The target, a DUF1508 domain-containing protein from Pseudomonadota: MKEGTYLYDGEIECDIRIVRSQIRWGTGDDGDEPRVRCDVEKDTFYVQYGSTSERGIFNAESDGFESLEEALTQVARTTIGPTICWA

The starting binder, an antibody Fv: VH: EVQLVESGGGLVQPGGSLRLSCAASGFTSSNRPMHWVRQAPGKGLEWVAGIDVLLGLTYYADSVKGRFTISADTSKNTAYLQMNSLRAEDTAVYYCARAPKINPYLLAYWGQGTLVTVSS VL: DIQMTQSPSSLSASVGDRVTITCRASQDISSYLAWYQQKPGKAPKLLISWADRLESGVPSRFSGSGSGTDFTLTISSLQPEDFATYYCQQSYYYPITFGQGTKVEIK

Predicted starting complex, target first:
């Protein structure tokens, strides 16, 4: 897991983190979303974005990535990417 | 002053497609999240889709996922909703809404709405 | 998904009455709750954000309260122009969800 901060619209300091989940794909009881499967391990990485209103709350999440490097690369290409300060 | 103007609504047959536009004007800051909210005749509000270009995220209600695509052209200050495989239950007034800086899910500004009718 | 449940679905009241509308979230949403007013034929208008913060230009007779799962919109002295439908909305996480609405009719 990787943690840091970013500036939303250049002004509001927000939390950001990349988290690892061991299961991404599902058998579809929630439709189009992956679901957790206890007997299968596959690393999937999600970028989670902090609230602009309250530190410590994460209220937005990317699609899953297959590696930490891919997640870092893709988040760096976003508008807030240049403002990220990783711990 | 922020103004949002929707366009592109109309009458379409089931299975058809429409593209809605939401032109934003009068704002003085960079991109804010944009959303589409619809209201079927005599019914309540239903959020449809949202885009936050700063974070590179798009979101969809389950009822439209796979059929609708939200996008934005920041150079034109315009958001779009591409609606494919339209069904009768998609009949509604479609509002464009814009979030303020402090919360991407708060709908601070609304357009006038554009009517989409899906009927044979 | 976060379910929002409003009560009542409709009400009738006289000018000058105190009106209370409640909204319950299916999970803790802190204070990420907004209230909207919609008059017939018009787009919704944001009245209250962060559960209790009146938006600019909203009359002081409107107030909001609550946190966590239980929230209330109060109109302290109902006026004729308050005839409208009111919606709560959680602004906590996607997908954005609204209550089903409360139609306020003036006797």
């Amino acid at each position: 897991m990787k943690e840091g901060t970013y500036l939303y619209d250049g002004e509001i300091e927000c939390d950001i983190r990349i988290v690892r989940s061991q299961i991404r794909w599902g058998t579809g009881d929630d439709g189009d979303e992956p679901r957790v499967r206890c007997d299968v391990e596959k690393d999937t990485f999600y970028v989670q974005y902090g609230s602009t209103s309250e530190r410590g709350i994460f209220n937005a999440e990317s699609d899953g990535f297959e590696s930490l490097e891919e997640a870092l690369t893709q988040v760096a290409r976003t508008t807030i990417g240049p403002t990220i300060c990783w711990a | 002053e922020v103004q949002l103007v929707e366009s592109g609504g109309g009458l379409v047959q089931p299975g058809g497609s429409l593209r809605l536009s939401c032109a934003a004007s009068g704002f003085t800051s960079s991109n804010r999240p944009m959303h589409w909210v619809r209201q079927a005749p005599g019914k309540g509000l239903e959020w449809v889709a949202g885009i936050d270009v700063l974070l590179g995220l798009t979101y969809y209600a389950d009822s439209v996922k796979g059929r609708f695509t939200i996008s934005a052209d920041t150079s034109k200050n315009t958001a779009y909703l591409q609606m494919n495989s339209l069904r009768a239950e998609d009949t509604a007034v479609y509002y464009c809404a814009r979030a303020p800086k402090i919360n991407p899910y708060l709908l601070a500004y609304w357009g006038q709405g554009t009517l989409v009718t899906v009927s044979s | 998904d976060i379910q929002m449940t409003q009560s009542p679905s409709s009400l009738s009241a006289s000018v000058g009455d105190r009106v209370t509308i409640t909204c319950r979230a299916s999970q803790d949403i802190s204070s990420y709750l907004a209230w909207y007013q919609q008059k017939p034929g018009k787009a919704p208008k944001l009245l209250i954000s962060w559960a209790d913060r009146l938006e600019s230009g909203v009359p002081s007779r409107f107030s909001g309260s609550g946190s966590g799962t239980d929230f209330t919109l109060t109109i302290s002295s109902l006026q004729p122009e308050d005839f409208a439908t009111y919606y709560c909305q959680q602004s906590y996480y996607y997908p954005i969800t609204f209550g089903q609405g409360t139609k306020v009719e003036i006797k």

Binder residues carry H: for the heavy chain or L: for the light, target residues have no prefix, and numbering is sequential along each chain. At the site, the leucines of CDR-H2 cover a largely hydrophobic patch around Tyr6, Tyr8, Tyr49 and Ile80. CDR-H1 faces Asp9, CDR-H3 reaches from Glu11 and Ile12 to Thr52, Ser53 and Asn59, and the light chain meets the stretch from Ser51 to Asn59. Every structure and outcome here is computed, with no experiment to confirm it.

Each design is compared with the incumbent, the best so far.

Q: By your best estimate, does H:Leu54Val strengthen, weaken or preserve binding?

A: Preserves it, by this estimate. In CDR-H2, leucine rests against Tyr8, Asp9 and Thr79 and shares a backbone hydrogen bond with Ile80. The shorter valine keeps only Tyr8 and Asp9, and H:Leu57 loses Glu61 and Ser62. These losses carry no evident cost here, but the incumbent stays.

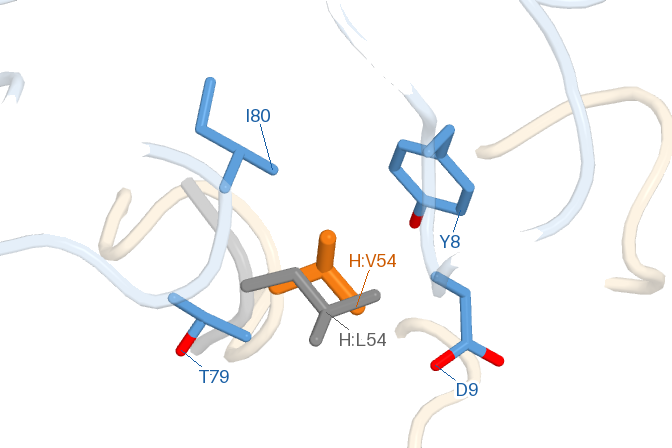
H:Leu54Val near Tyr8, Asp9, Thr79 and Ile80, with the old side chain gray, the new one orange and target residues blue. The close-ups each come from a single predicted structure, whose polar contacts are dashed; the description keeps to bonds found in a majority of the models.

Q: Up, down or flat: how does H:Leu57Gln affect predicted binding?

A: Far down. This CDR-H2 leucine lies against Tyr49, Glu61 and Ser62, and with glutamine the binder cannot be placed reliably. A polar amide is probably a poor substitute for leucine's hydrocarbon beside the Tyr49 ring.

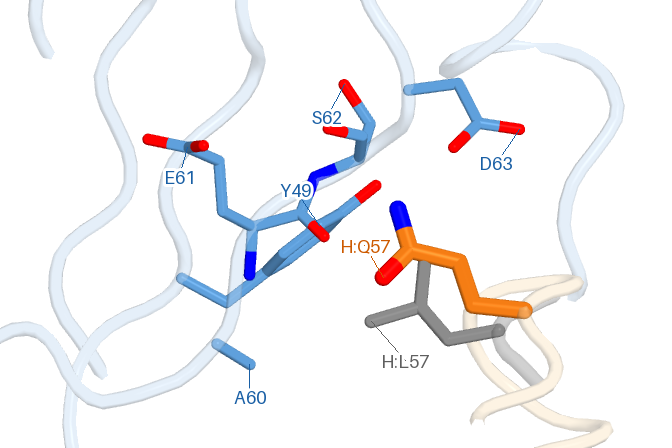
H:Leu57Gln laid onto the incumbent's pose, near Tyr49, Glu61 and Ser62.

Q: Would L:Ser30Tyr make a stronger or a weaker candidate?

A: Neither; it is predicted to be about equivalent. The CDR-L1 serine only grazes Glu54, whereas tyrosine reaches Ile57. L:Tyr32 also gains contact with Ile57, and L:Trp50 with Glu54. The extra contact brings no clear benefit, so serine stays.

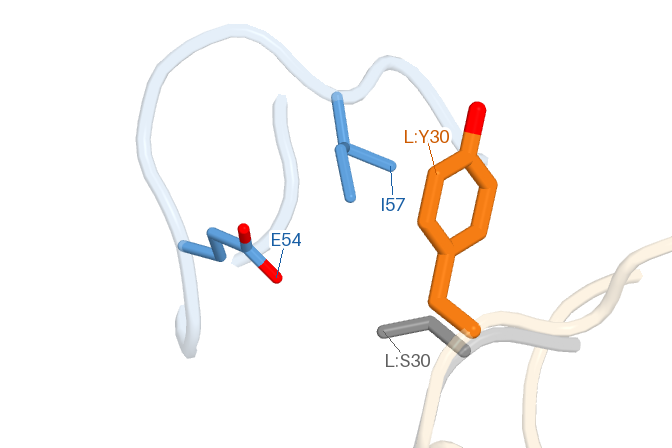
L:Ser30Tyr beside Glu54 and Ile57.

Q: Is H:Pro33Gly worth synthesizing if my goal is tighter binding?

A: No, it is predicted to bind far worse. This CDR-H1 proline just brushes Tyr8, yet the glycine design has no dependable pose. So little contact cannot explain the drop; the rigid ring may hold a loop shape that flexible glycine lets go.

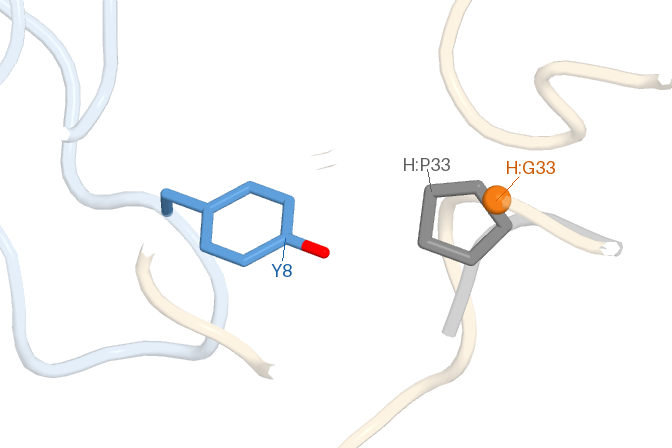
H:Pro33Gly beside Tyr8.

Q: Would you estimate that H:Leu57Tyr strengthens, weakens or preserves binding?

A: Weakens, by this estimate. Leucine's fit against Tyr49, Glu61 and Ser62 gives way to an uncertain pose. Tyrosine costs less than glutamine does, which suggests that its ring offers some useful nonpolar surface but has the wrong size or shape.

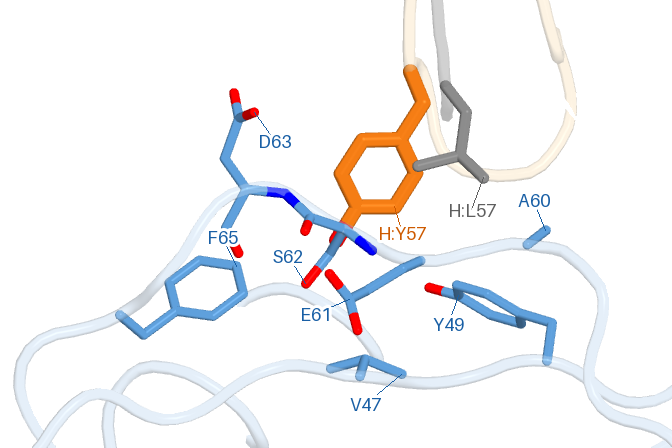
H:Leu57Tyr laid onto the incumbent's pose, near Val47, Tyr49, Glu61, Ser62 and Phe65.

Q: Does predicted binding go up, go down or stay flat with H:Val53Gly?

A: Down, sharply. The valine hardly meets Thr79, but without it no convincing complex emerges. Its role is probably structural, steadying the CDR-H2 turn that presents H:Asp52, H:Leu54 and H:Leu55 to Tyr8.

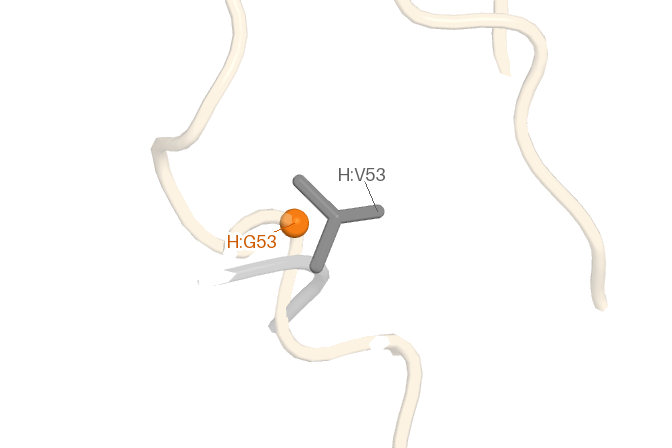
H:Val53Gly laid onto the incumbent's pose, with no target residue close enough to draw.

Q: Is H:Ser30His a stronger or a weaker candidate for binding?

A: Neither; the prediction is about the same. Neither serine nor histidine makes lasting contact with the target from this CDR-H1 position, which may be why the change matters little. The incumbent stays.

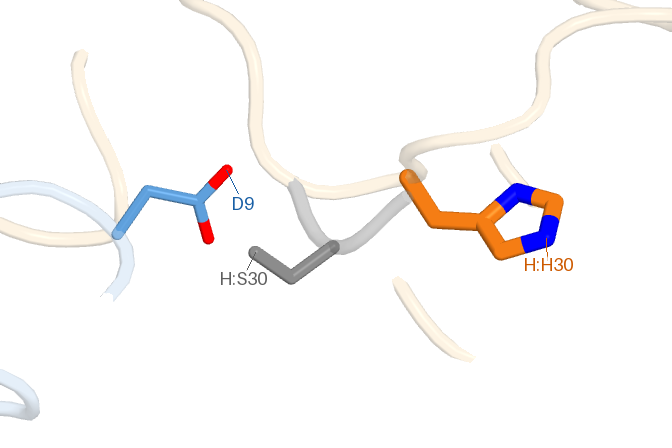
H:Ser30His near Asp9.

Q: For tighter binding, is H:Arg32Tyr worth making?

A: No, its computed binding is much worse. The CDR-H1 arginine forms a salt bridge with Asp9, and the tyrosine design finds no trustworthy pose. This design alone cannot separate the loss of the charge from the difficulty of housing a bulky ring.

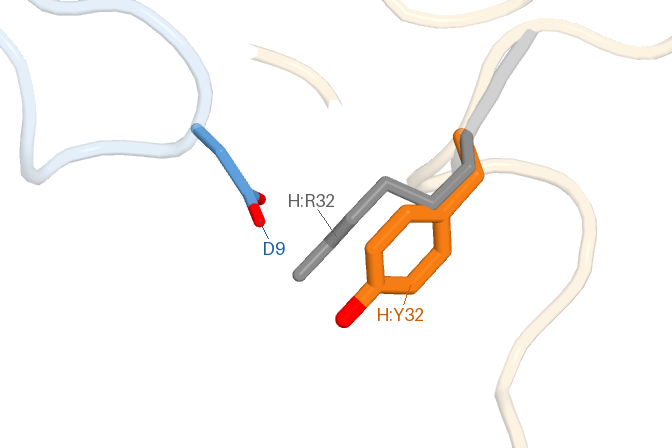
H:Arg32Tyr laid onto the incumbent's pose, beside Asp9.

Q: What is your estimate for H:Lys101Ile: does it strengthen, weaken or preserve binding?

A: Strengthens, by this estimate, and it becomes the incumbent. The CDR-H3 lysine lies along Glu11 and Ile12 and forms a salt bridge with Glu11. Isoleucine gives up the bridge, keeps both neighbours, and adds contact with Tyr8 and a backbone hydrogen bond to Thr52. Compact nonpolar packing seems to be worth more here than the charge pair.

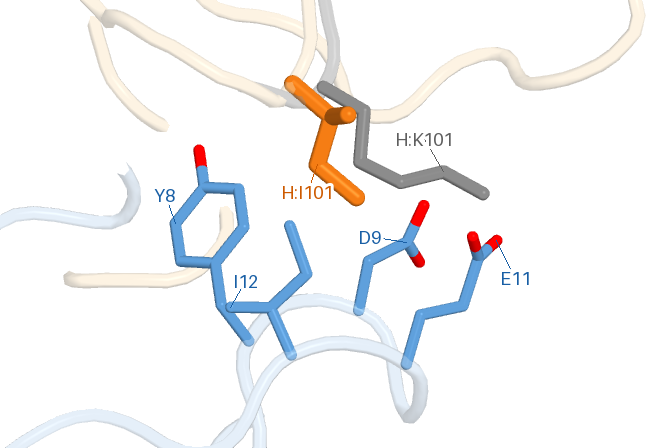
H:Lys101Ile among Tyr8, Asp9, Glu11 and Ile12.

Q: Up, down or flat: where does H:Ile102Arg take predicted binding?

A: Down, by a lot. This CDR-H3 isoleucine hydrogen-bonds to Thr52 and Ser53 through its backbone, and with arginine the pose is uncertain. Arginine has the same backbone groups, so its length or charge may keep the loop from seating.

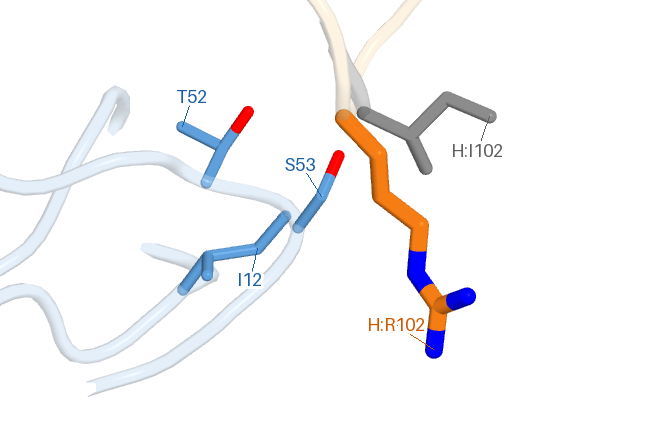
H:Ile102Arg laid onto the incumbent's pose, near Ile12, Thr52 and Ser53.

Q: Would L:Tyr93Leu be a stronger or a weaker candidate?

A: Stronger, the prediction suggests, and it joins H:Lys101Ile in the incumbent. Either side chain at this CDR-L3 position touches Asn59, so the differences lie elsewhere. L:Tyr92 gains a backbone hydrogen bond to Asn59, H:Pro104 meets Thr52, and L:Trp50 meets Ser53. Meanwhile H:Asn31 loses a hydrogen bond to Asp9, and H:Ile101 loses its Tyr8 contact and Thr52 bond. The smaller leucine may let neighbouring loops settle more favorably.

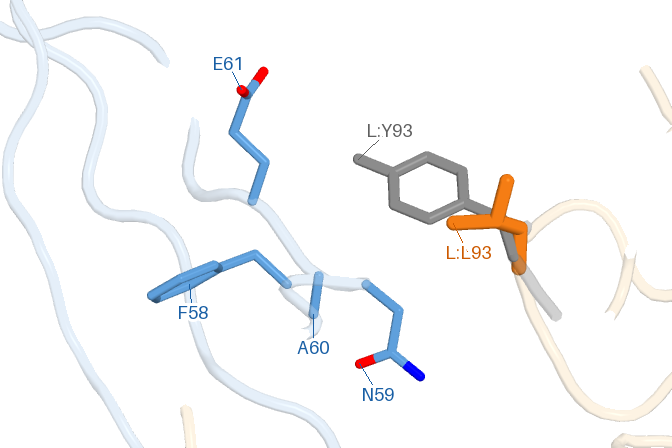
L:Tyr93Leu beside Phe58, Asn59, Ala60 and Glu61.

Q: Is H:Ile101Pro worth synthesizing for a tighter binder?

A: No, it is expected to bind worse. In the incumbent, isoleucine sits against Asp9, Glu11 and Ile12, while proline only skims Tyr8 and Ile12. Added contact between H:Arg32 and Asp9 does not compensate. Proline probably reaches too little of this surface and may also constrain the loop.

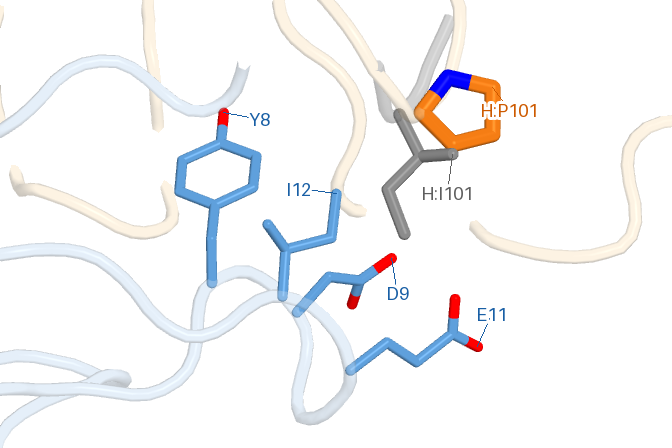
H:Ile101Pro among Tyr8, Asp9, Glu11 and Ile12.

Q: On the present incumbent, does H:Leu54Val strengthen, weaken or preserve binding?

A: Weakens it greatly, by this estimate. Valine again keeps Tyr8 and Asp9 and loses Thr79. This time H:Pro104 also parts from Thr52 and L:Tyr32 stops packing against Glu54, although H:Asn31 engages Asp9 and H:Ile101 regains Tyr8. The contacts do not fully explain so large a drop, but a replacement tolerated in one background can evidently be costly in another.

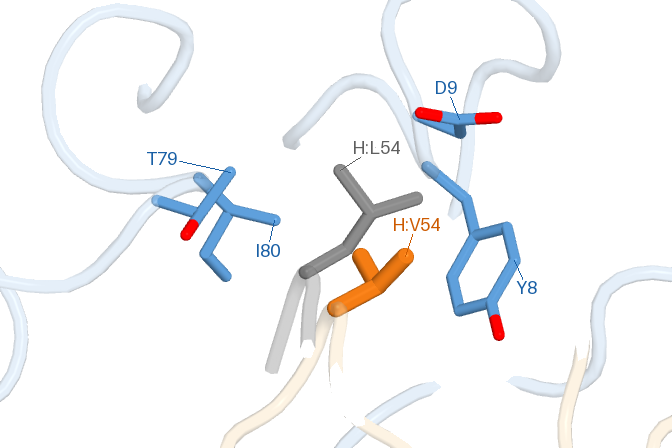
H:Leu54Val near Tyr8, Asp9, Thr79 and Ile80.

Q: Is predicted binding up, down or flat with H:Arg32Pro?

A: Up, and the replacement is carried into the incumbent. The salt bridge to Asp9 goes, and proline makes no persistent target contact. H:Ile101 recovers its Tyr8 contact and backbone bond to Thr52, while L:Trp50 loses Glu54. Proline may help indirectly by stiffening CDR-H1. Since the bridge is dispensable here, tyrosine's earlier trouble may lie in its bulk, though the background differs.

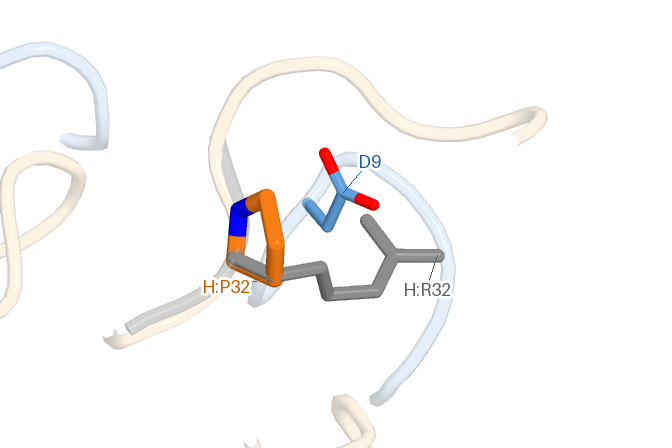
H:Arg32Pro beside Asp9.

Q: Does H:Asp52Ala give a stronger or a weaker candidate?

A: Much weaker, according to the prediction. The CDR-H2 aspartate both touches and hydrogen-bonds to Tyr8, and the alanine design cannot be positioned with confidence. A methyl group cannot accept that bond, which probably helps anchor the loop.

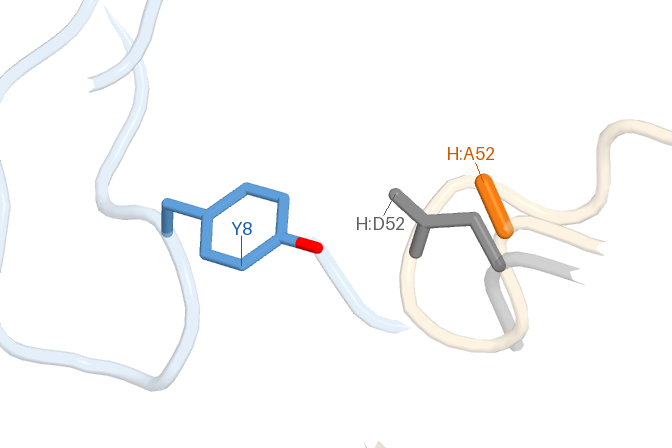
H:Asp52Ala beside Tyr8.

The best design overall is H:Arg32Pro + H:Lys101Ile + L:Tyr93Leu. It is predicted to bind far better than the start, with a confidently modelled interface.

Its sequence: VH: EVQLVESGGGLVQPGGSLRLSCAASGFTSSNPPMHWVRQAPGKGLEWVAGIDVLLGLTYYADSVKGRFTISADTSKNTAYLQMNSLRAEDTAVYYCARAPIINPYLLAYWGQGTLVTVSS VL: DIQMTQSPSSLSASVGDRVTITCRASQDISSYLAWYQQKPGKAPKLLISWADRLESGVPSRFSGSGSGTDFTLTISSLQPEDFATYYCQQSYLYPITFGQGTKVEIK

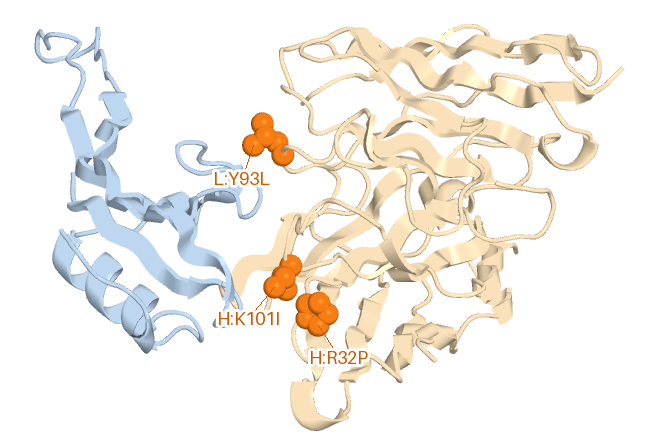
The final complex, with the target pale blue, the binder pale orange and the side chains that differ from the start as orange spheres.

The predictions favor a binder that surrounds Tyr8 and covers the nearby hydrophobic patch, with a hydrogen-bond acceptor at H:Asp52 and leucine-sized aliphatic side chains at H:Leu54 and H:Leu57. H:Leu55 shares that packing, though no replacement tests it. They favor a branched nonpolar residue, H:Ile101, against Glu11 and Ile12, with H:Ile102 retained where the CDR-H3 backbone bonds to Thr52 and Ser53. At Asn59 they prefer L:Leu93 to tyrosine, alongside L:Tyr92 and H:Tyr105, and in CDR-H1 they prefer H:Pro32 to arginine. Neither starting salt bridge needs to be kept.

They disfavor glycine in place of H:Pro33 or H:Val53, however slight those residues' contacts, as well as glutamine or tyrosine for H:Leu57, tyrosine at H:32, proline for H:Ile101, arginine for H:Ile102 and alanine for H:Asp52. Shortening H:Leu54 to valine is at best neutral and at worst very costly, and larger side chains at H:Ser30 or L:Ser30 bring no predicted gain.